Engineer: A phenylalanine near the target's C-terminus sits amid hydrophobic side chains from the starting minibinder. The target is a CBS domain-containing protein from Acholeplasmataceae.

Target: MNILFHLITKDKVAYINEDATLRQAMEKMEHHRYTAVPVISEEGKYVGVLREGDILWYIKNEGSFAMEELERIRIDKLPRKKDHKHVSIDANIDELIELSIDQNFIPVTDDRESFIGIITRKSIITYLVKNFKNKRK

Starting binder: MNPRLLRRFLKAMLKYIRSDDDDDDDEDEEEEELMRTALEALREILRNADDDGGYDGEDYNEELEEALEDLADEMQDALAQQ

Backbone model:
Amino acid sequence: MNILFHLITKDKVAYINEDATLRQAMEKMEHHRYTAVPVISEEGKYVGVLREGDILWYIKNEGSFAMEELERIRIDKLPRKKDHKHVSIDANIDELIELSIDQNFIPVTDDRESFIGIITRKSIITYLVKNFKNKRK
Amino acid sequence: MNPRLLRRFLKAMLKYIRSDDDDDDDEDEEEEELMRTALEALREILRNADDDGGYDGEDYNEELEEALEDLADEMQDALAQQ
């Protein structure tokens, strides 16, 4: 199977640069209604995942939260829960299925570890459903 | 979504898909068994999602859930035609 058919390319993915402010991250996640988004380095490398829970926990620990503070805090300074595992572009379907059990999306990197997009659990299930139906015919 | 059930469902689906190239004889019973395994896992996944409400990404999950319900109905109809 060629995973490129299932790839949502970087230009279509809502992601956050690691040097973004917390306000910028919150606005981007709100706009796209995502509960988790990829975090990418200035060099284009996959760094990890920012979740709504990470933001909530930070606000709870810091007490009441002023807008001025949101503009000051950078994502690379914010503690995060365990990051999603990623795959290279030559990953096979077995590897994707295993990761999709625990992750709603799988970050994908090229042979230079640059972030090129994601594969979602939905797309993996949809692929399997389509092939199941095709074989049944 | 319960990881054990999801693993069982996805693995059965993949196995069913792959069996079409290996054999040209007497595979109907094995494939039927794989379809039954997938359907049983799928039904439990759908029932638990309704009961617990433990699904992330509401709009995205709702569309996927509908597709999975349609699949379950199709599998049930196929198994009932025997």

Analyst: That is target F132, part of a hydrophobic surface bordered by charged residues. All structures and binding effects here are computed predictions rather than measurements.

Engineer: Binder L71, in helix 3, rests on target V129 and F132. Does L71I improve complementarity?

Analyst: No, predicted binding worsens sharply, and no reliable pose emerges. Isoleucine branches nearer the backbone, which may fit poorly here.

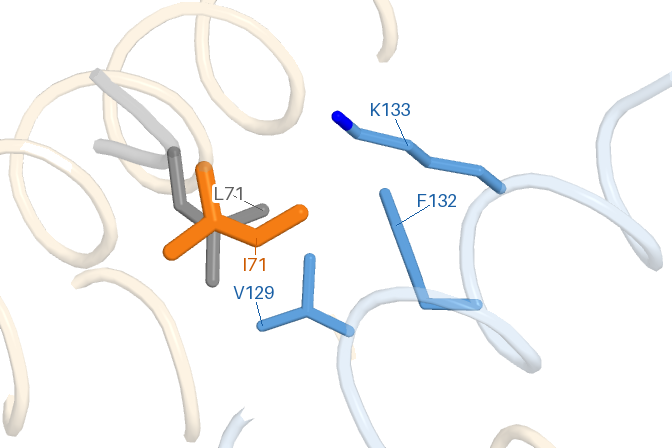
L71I beside target V129, F132 and K133, with the old side chain gray, the new one orange and target residues blue. The close-ups each come from a single predicted structure, whose polar contacts are dashed; the discussion ignores those that don't recur across predictions.

Engineer: Binder E74 lies against target K133 and forms a salt bridge with it. Does pairing E74D with L71N sacrifice binding strength?

Analyst: Yes, much predicted strength is lost, and the pose is uncertain. Asparagine may be too polar for the hydrophobic patch, or aspartate too short for the bridge.

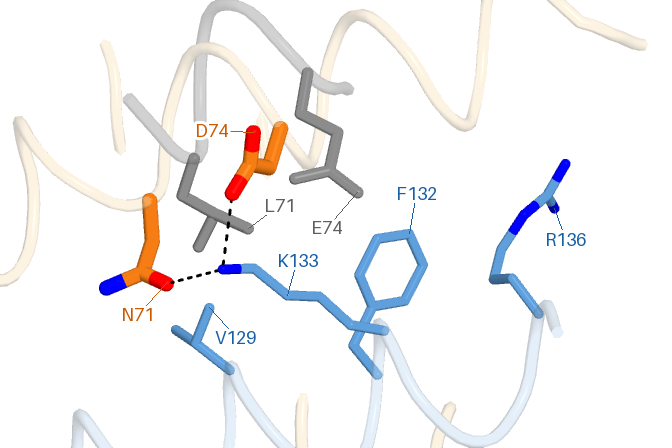
L71N and E74D beside target V129, F132, K133 and R136.

Engineer: In helix 1, binder L10 touches target I97 and L128, while R18 pairs with target D94. After L10W and R18Y, is binding more or less avid?

Analyst: Far less avid, the predictions suggest, with no dependable placement. Tryptophan could crowd the interface, and tyrosine cannot supply arginine's charge.

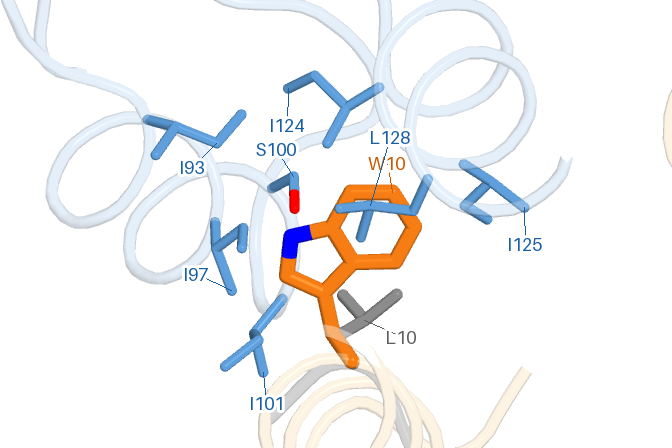
L10W laid onto the earlier pose, with target residues including I97, I101 and L128.

Engineer: Binder G53 is in a loop with no lasting target contact. With G53P, does the binder hold on any differently?

Analyst: Yes, it is predicted to hold on better, and this becomes the incumbent. Proline makes no lasting contact either, so contacts don't explain the gain. It may stiffen the loop.

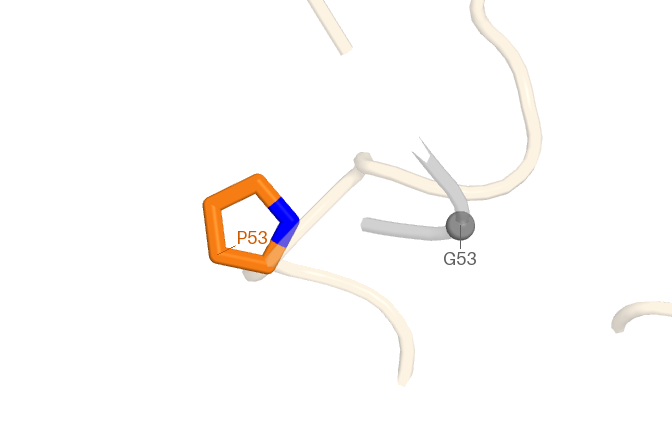
G53P, with the old binder laid onto the new pose and no target residue close enough to draw.

Engineer: Binder loop residue D20 grazes target K135, and E31 in helix 2 forms a salt bridge with it. How do D20E and E31K alter the interaction?

Analyst: The modelled interaction is diminished. Neither new residue keeps a contact, and binder Y16 and S19 lose their hydrogen bonds to K135. Reversing the charge beside that lysine plausibly unsettles the cluster.

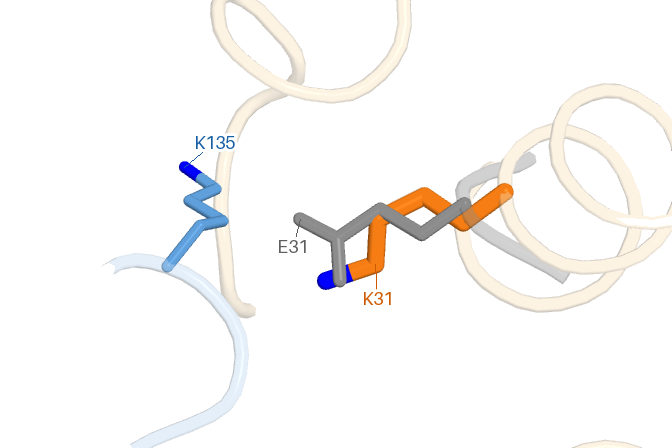
E31K beside target K135.

Engineer: Binder A78, in helix 3, only brushes target R136. Does A78E improve complementarity?

Analyst: No, predicted binding worsens. Glutamate gains a salt bridge to R136, but binder E74 stops packing against target K133. The new pair may not repay that loss, or the cost of more charge beside E74.

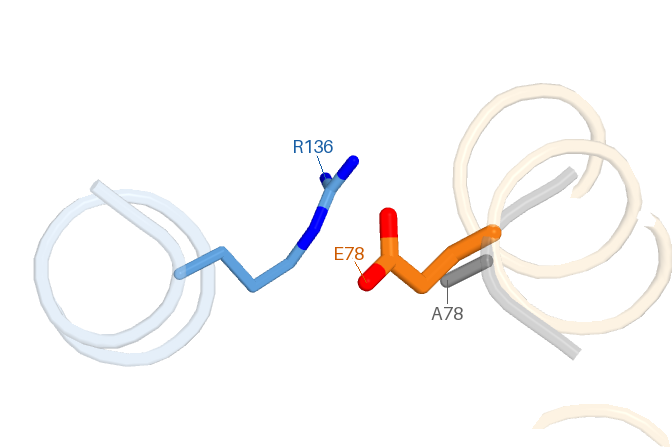
A78E beside target R136.

Engineer: Binder Y16 lies against target F132 and K135, with a backbone hydrogen bond to the latter. Binder E63 pairs with target K122. Do Y16A and E63F sacrifice strength?

Analyst: Yes, the computed loss is large, and the pose is unresolved. Removing the ring, the charge or both could be responsible.

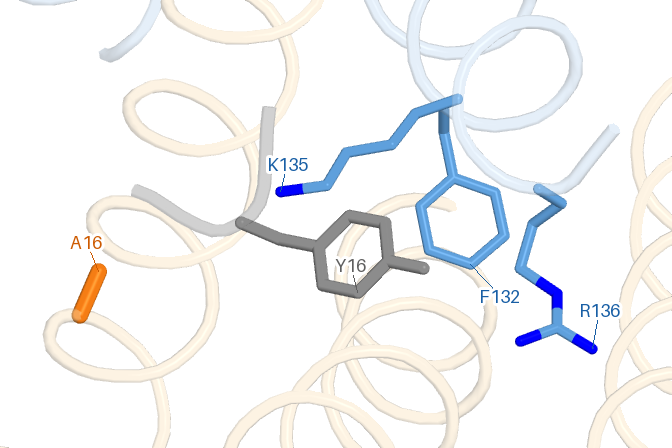
Y16A laid onto the earlier pose, with target F132, K135 and R136.

Engineer: Binder N61, in helix 3, has no consistent target contact. Is binding more or less avid after N61L?

Analyst: Much less avid, by prediction, with no trustworthy pose. Contacts don't explain this; perhaps asparagine supports the binder's own shape.

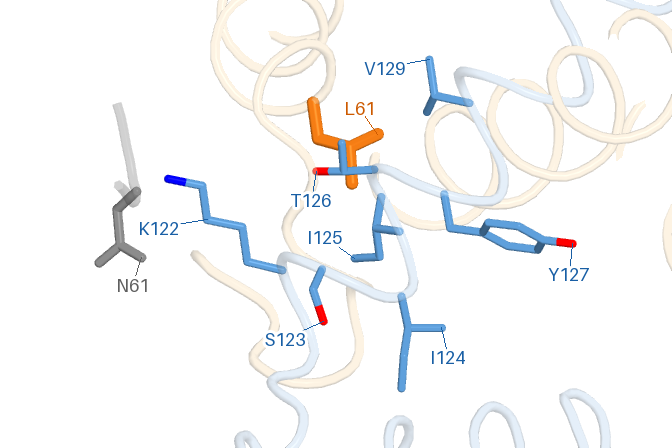
N61L laid onto the earlier pose, with target residues including K122, I125 and T126.

Engineer: Binder R7 forms a salt bridge to target E98 and touches I101, while E74 rests on target K133. Do R7Q and E74L change the hold?

Analyst: Yes, the binder is expected to lose much of its hold, and its placement is unclear. Both mutations remove a charge facing an opposite one, which may explain it.

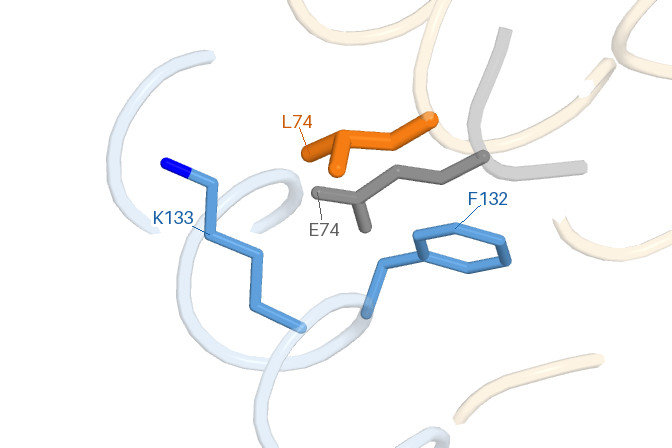
E74L beside target F132 and K133.

Engineer: Binder I17 meets target L128, N131 and F132, and L64 meets target K122 and I125. How do I17N and L64Y alter the interaction?

Analyst: It is greatly diminished in the prediction, without a settled pose. Asparagine could bury a polar group, and tyrosine could be too bulky, but this round cannot separate them.

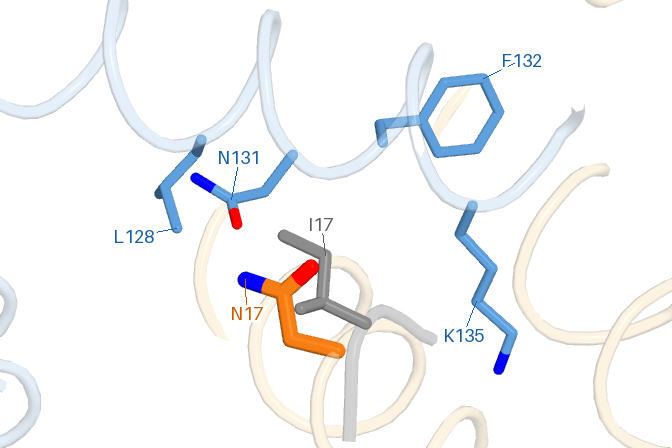
I17N laid onto the earlier pose, with target L128, N131, F132 and K135.

Engineer: Binder D20 skims target K135, and L71 still covers target V129 and F132. Does D20S with L71I improve complementarity?

Analyst: No, computed binding is far worse. S20 still skims K135, and I71 touches V129, F132 and K133, so the contacts offer little explanation. L71I also fared badly alone, suggesting that leucine's shape matters.

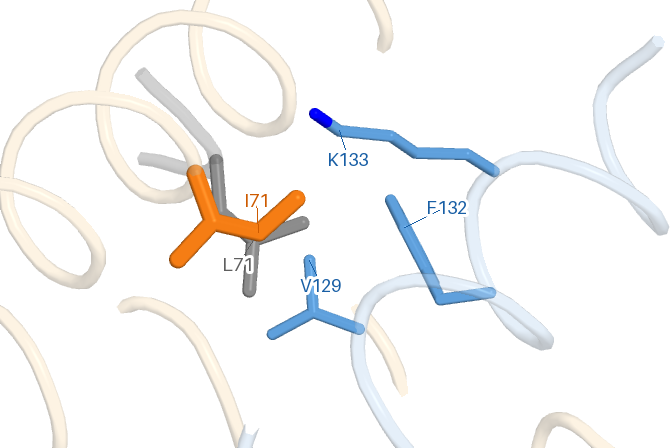
L71I beside target V129, F132 and K133.

Engineer: Binder loop residue S19 hydrogen-bonds to target K135, and A78 just reaches target R136. Do S19M and A78I sacrifice strength?

Analyst: No, predicted strength improves, and both join G53P in the incumbent. M19 only grazes K135, while I78 packs against R136. That added packing may be the benefit, though neither mutation is tested alone.

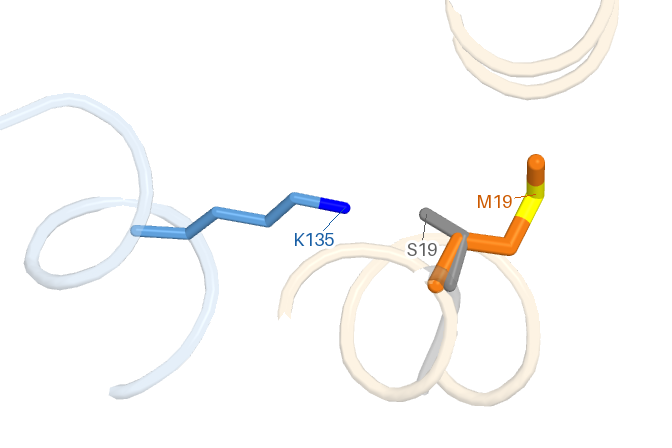
S19M beside target K135.

Engineer: Binder E63 pairs with target K122, and I78 now leans on target R136. After E63K and I78A, is binding more or less avid?

Analyst: Far less avid, as modelled. K63 has no stable contact and A78 scarcely reaches R136, although binder E74 gains a salt bridge to target K133. Repulsion from K122 and lost packing may both contribute.

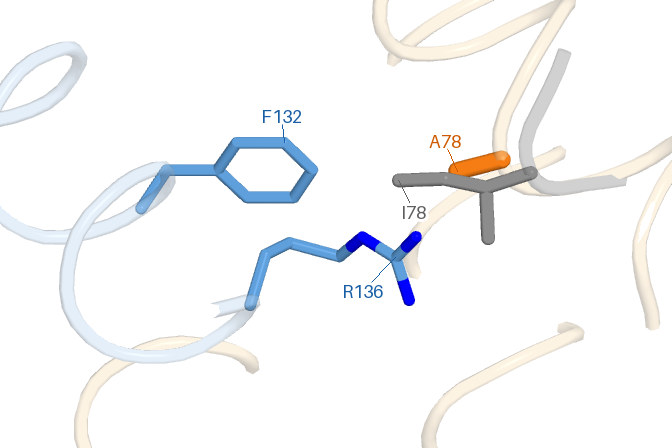
I78A beside target F132 and R136.

Engineer: Binder Y60 and A67, in helix 3, have no persistent target contacts. With Y60E and A67I, does the binder hold on differently?

Analyst: Yes, its predicted hold improves, and the incumbent takes both. E60 lightly touches target K122 and I67 packs against target V129, though binder L10 loses target L128. Extra hydrophobic coverage, attraction to the lysine or both could help.

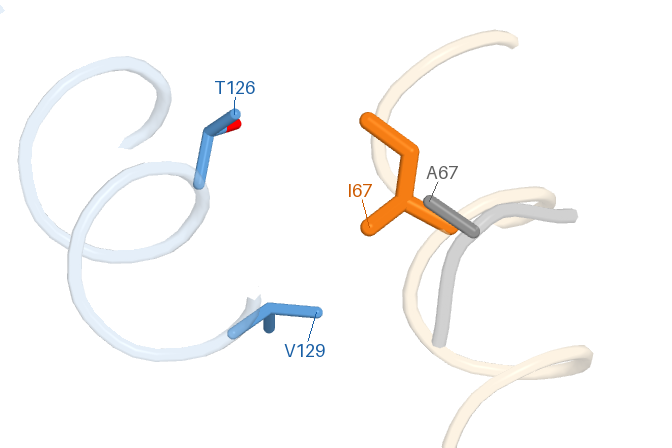
A67I beside target T126 and V129.

Engineer: Binder P3, in helix 1, brushes target I101 and D102. Binder E63 both packs and pairs with target K122. How do P3D and E63V alter the interaction?

Analyst: The computed interaction is greatly diminished. D3 sits near the similarly charged D102, and V63 keeps the packing but loses the salt bridge. Both changes look electrostatically unfavorable.

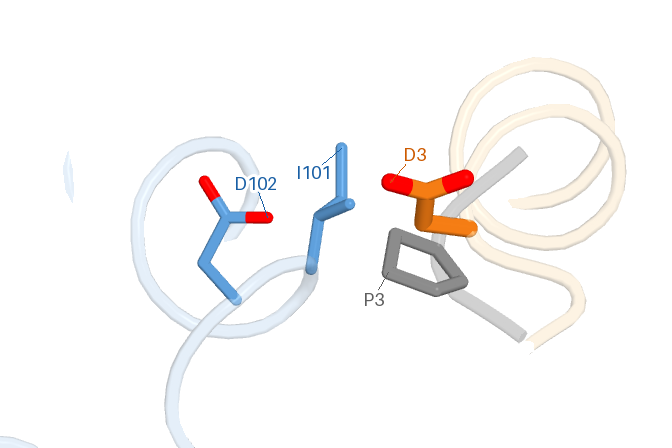
P3D beside target I101 and D102.

Engineer: Binder L64 rests on target K122 and I125, and L71 on target V129 and F132. Do L64S and L71A improve complementarity?

Analyst: No, predicted binding worsens greatly. S64 keeps only K122, and A71 only V129. Binder F9 picks up target I125, I67 shifts from target V129 to T126, and binder E31 and E63 lose their salt bridges. The smaller side chains probably leave gaps that let the interface slip.

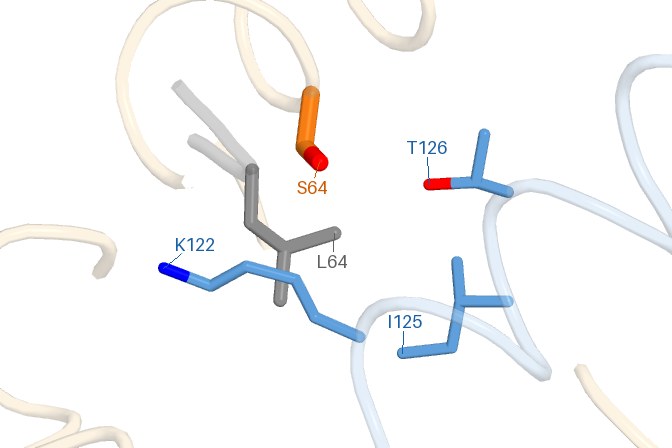
L64S beside target K122, I125 and T126.

Engineer: Which design comes out best?

Analyst: The incumbent carrying S19M, G53P, Y60E, A67I and A78I, predicted to bind far better than the start.

Final binder: MNPRLLRRFLKAMLKYIRMDDDDDDDEDEEEEELMRTALEALREILRNADDDPGYDGEDENEELEEILEDLADEMQDILAQQ

In its confidently modelled interface, binder M19 makes a backbone hydrogen bond to target K135, and I78 lies against target F132. Binder Y55 rests on target Y34, N104 and F105, and binder D70 pairs with target K133.

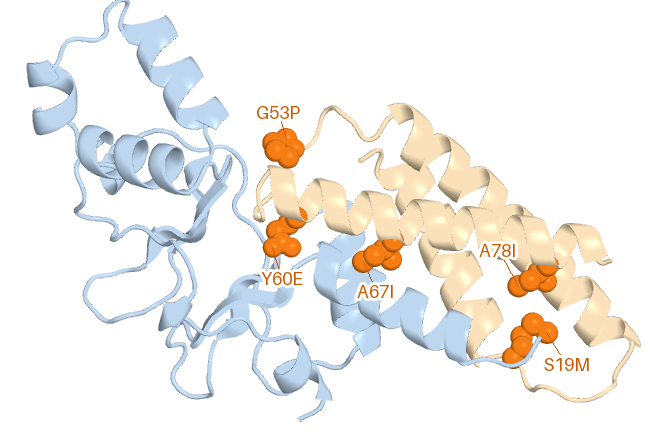
The final complex, with the target pale blue, the binder pale orange and side chains that differ from the start as orange spheres.

Engineer: What does this target want from a binder?

Analyst: The predictions favor a hydrophobic center bordered by complementary charges. Binder M13, Y16, I17, M35, L71, M75 and I78 surround target F132. Binder L6, L10 and L14 cover target I97 and I101, while L64 and I67 cover target I125 and V129. At the rim, basic binder residues 7, 11 and 18 face target E98 and D94, and acidic residues 31, 63 and 74 face target K135, K122 and K133.

Single mutations favor leucine over isoleucine at 71, proline over glycine at 53 and asparagine over leucine at 61, and disfavor glutamate at 78. Paired mutations are less conclusive, but argue against shrinking the central side chains or making them polar, placing large aromatics at 10 or 64, removing or reversing the rim charges, and putting an acid beside target D102.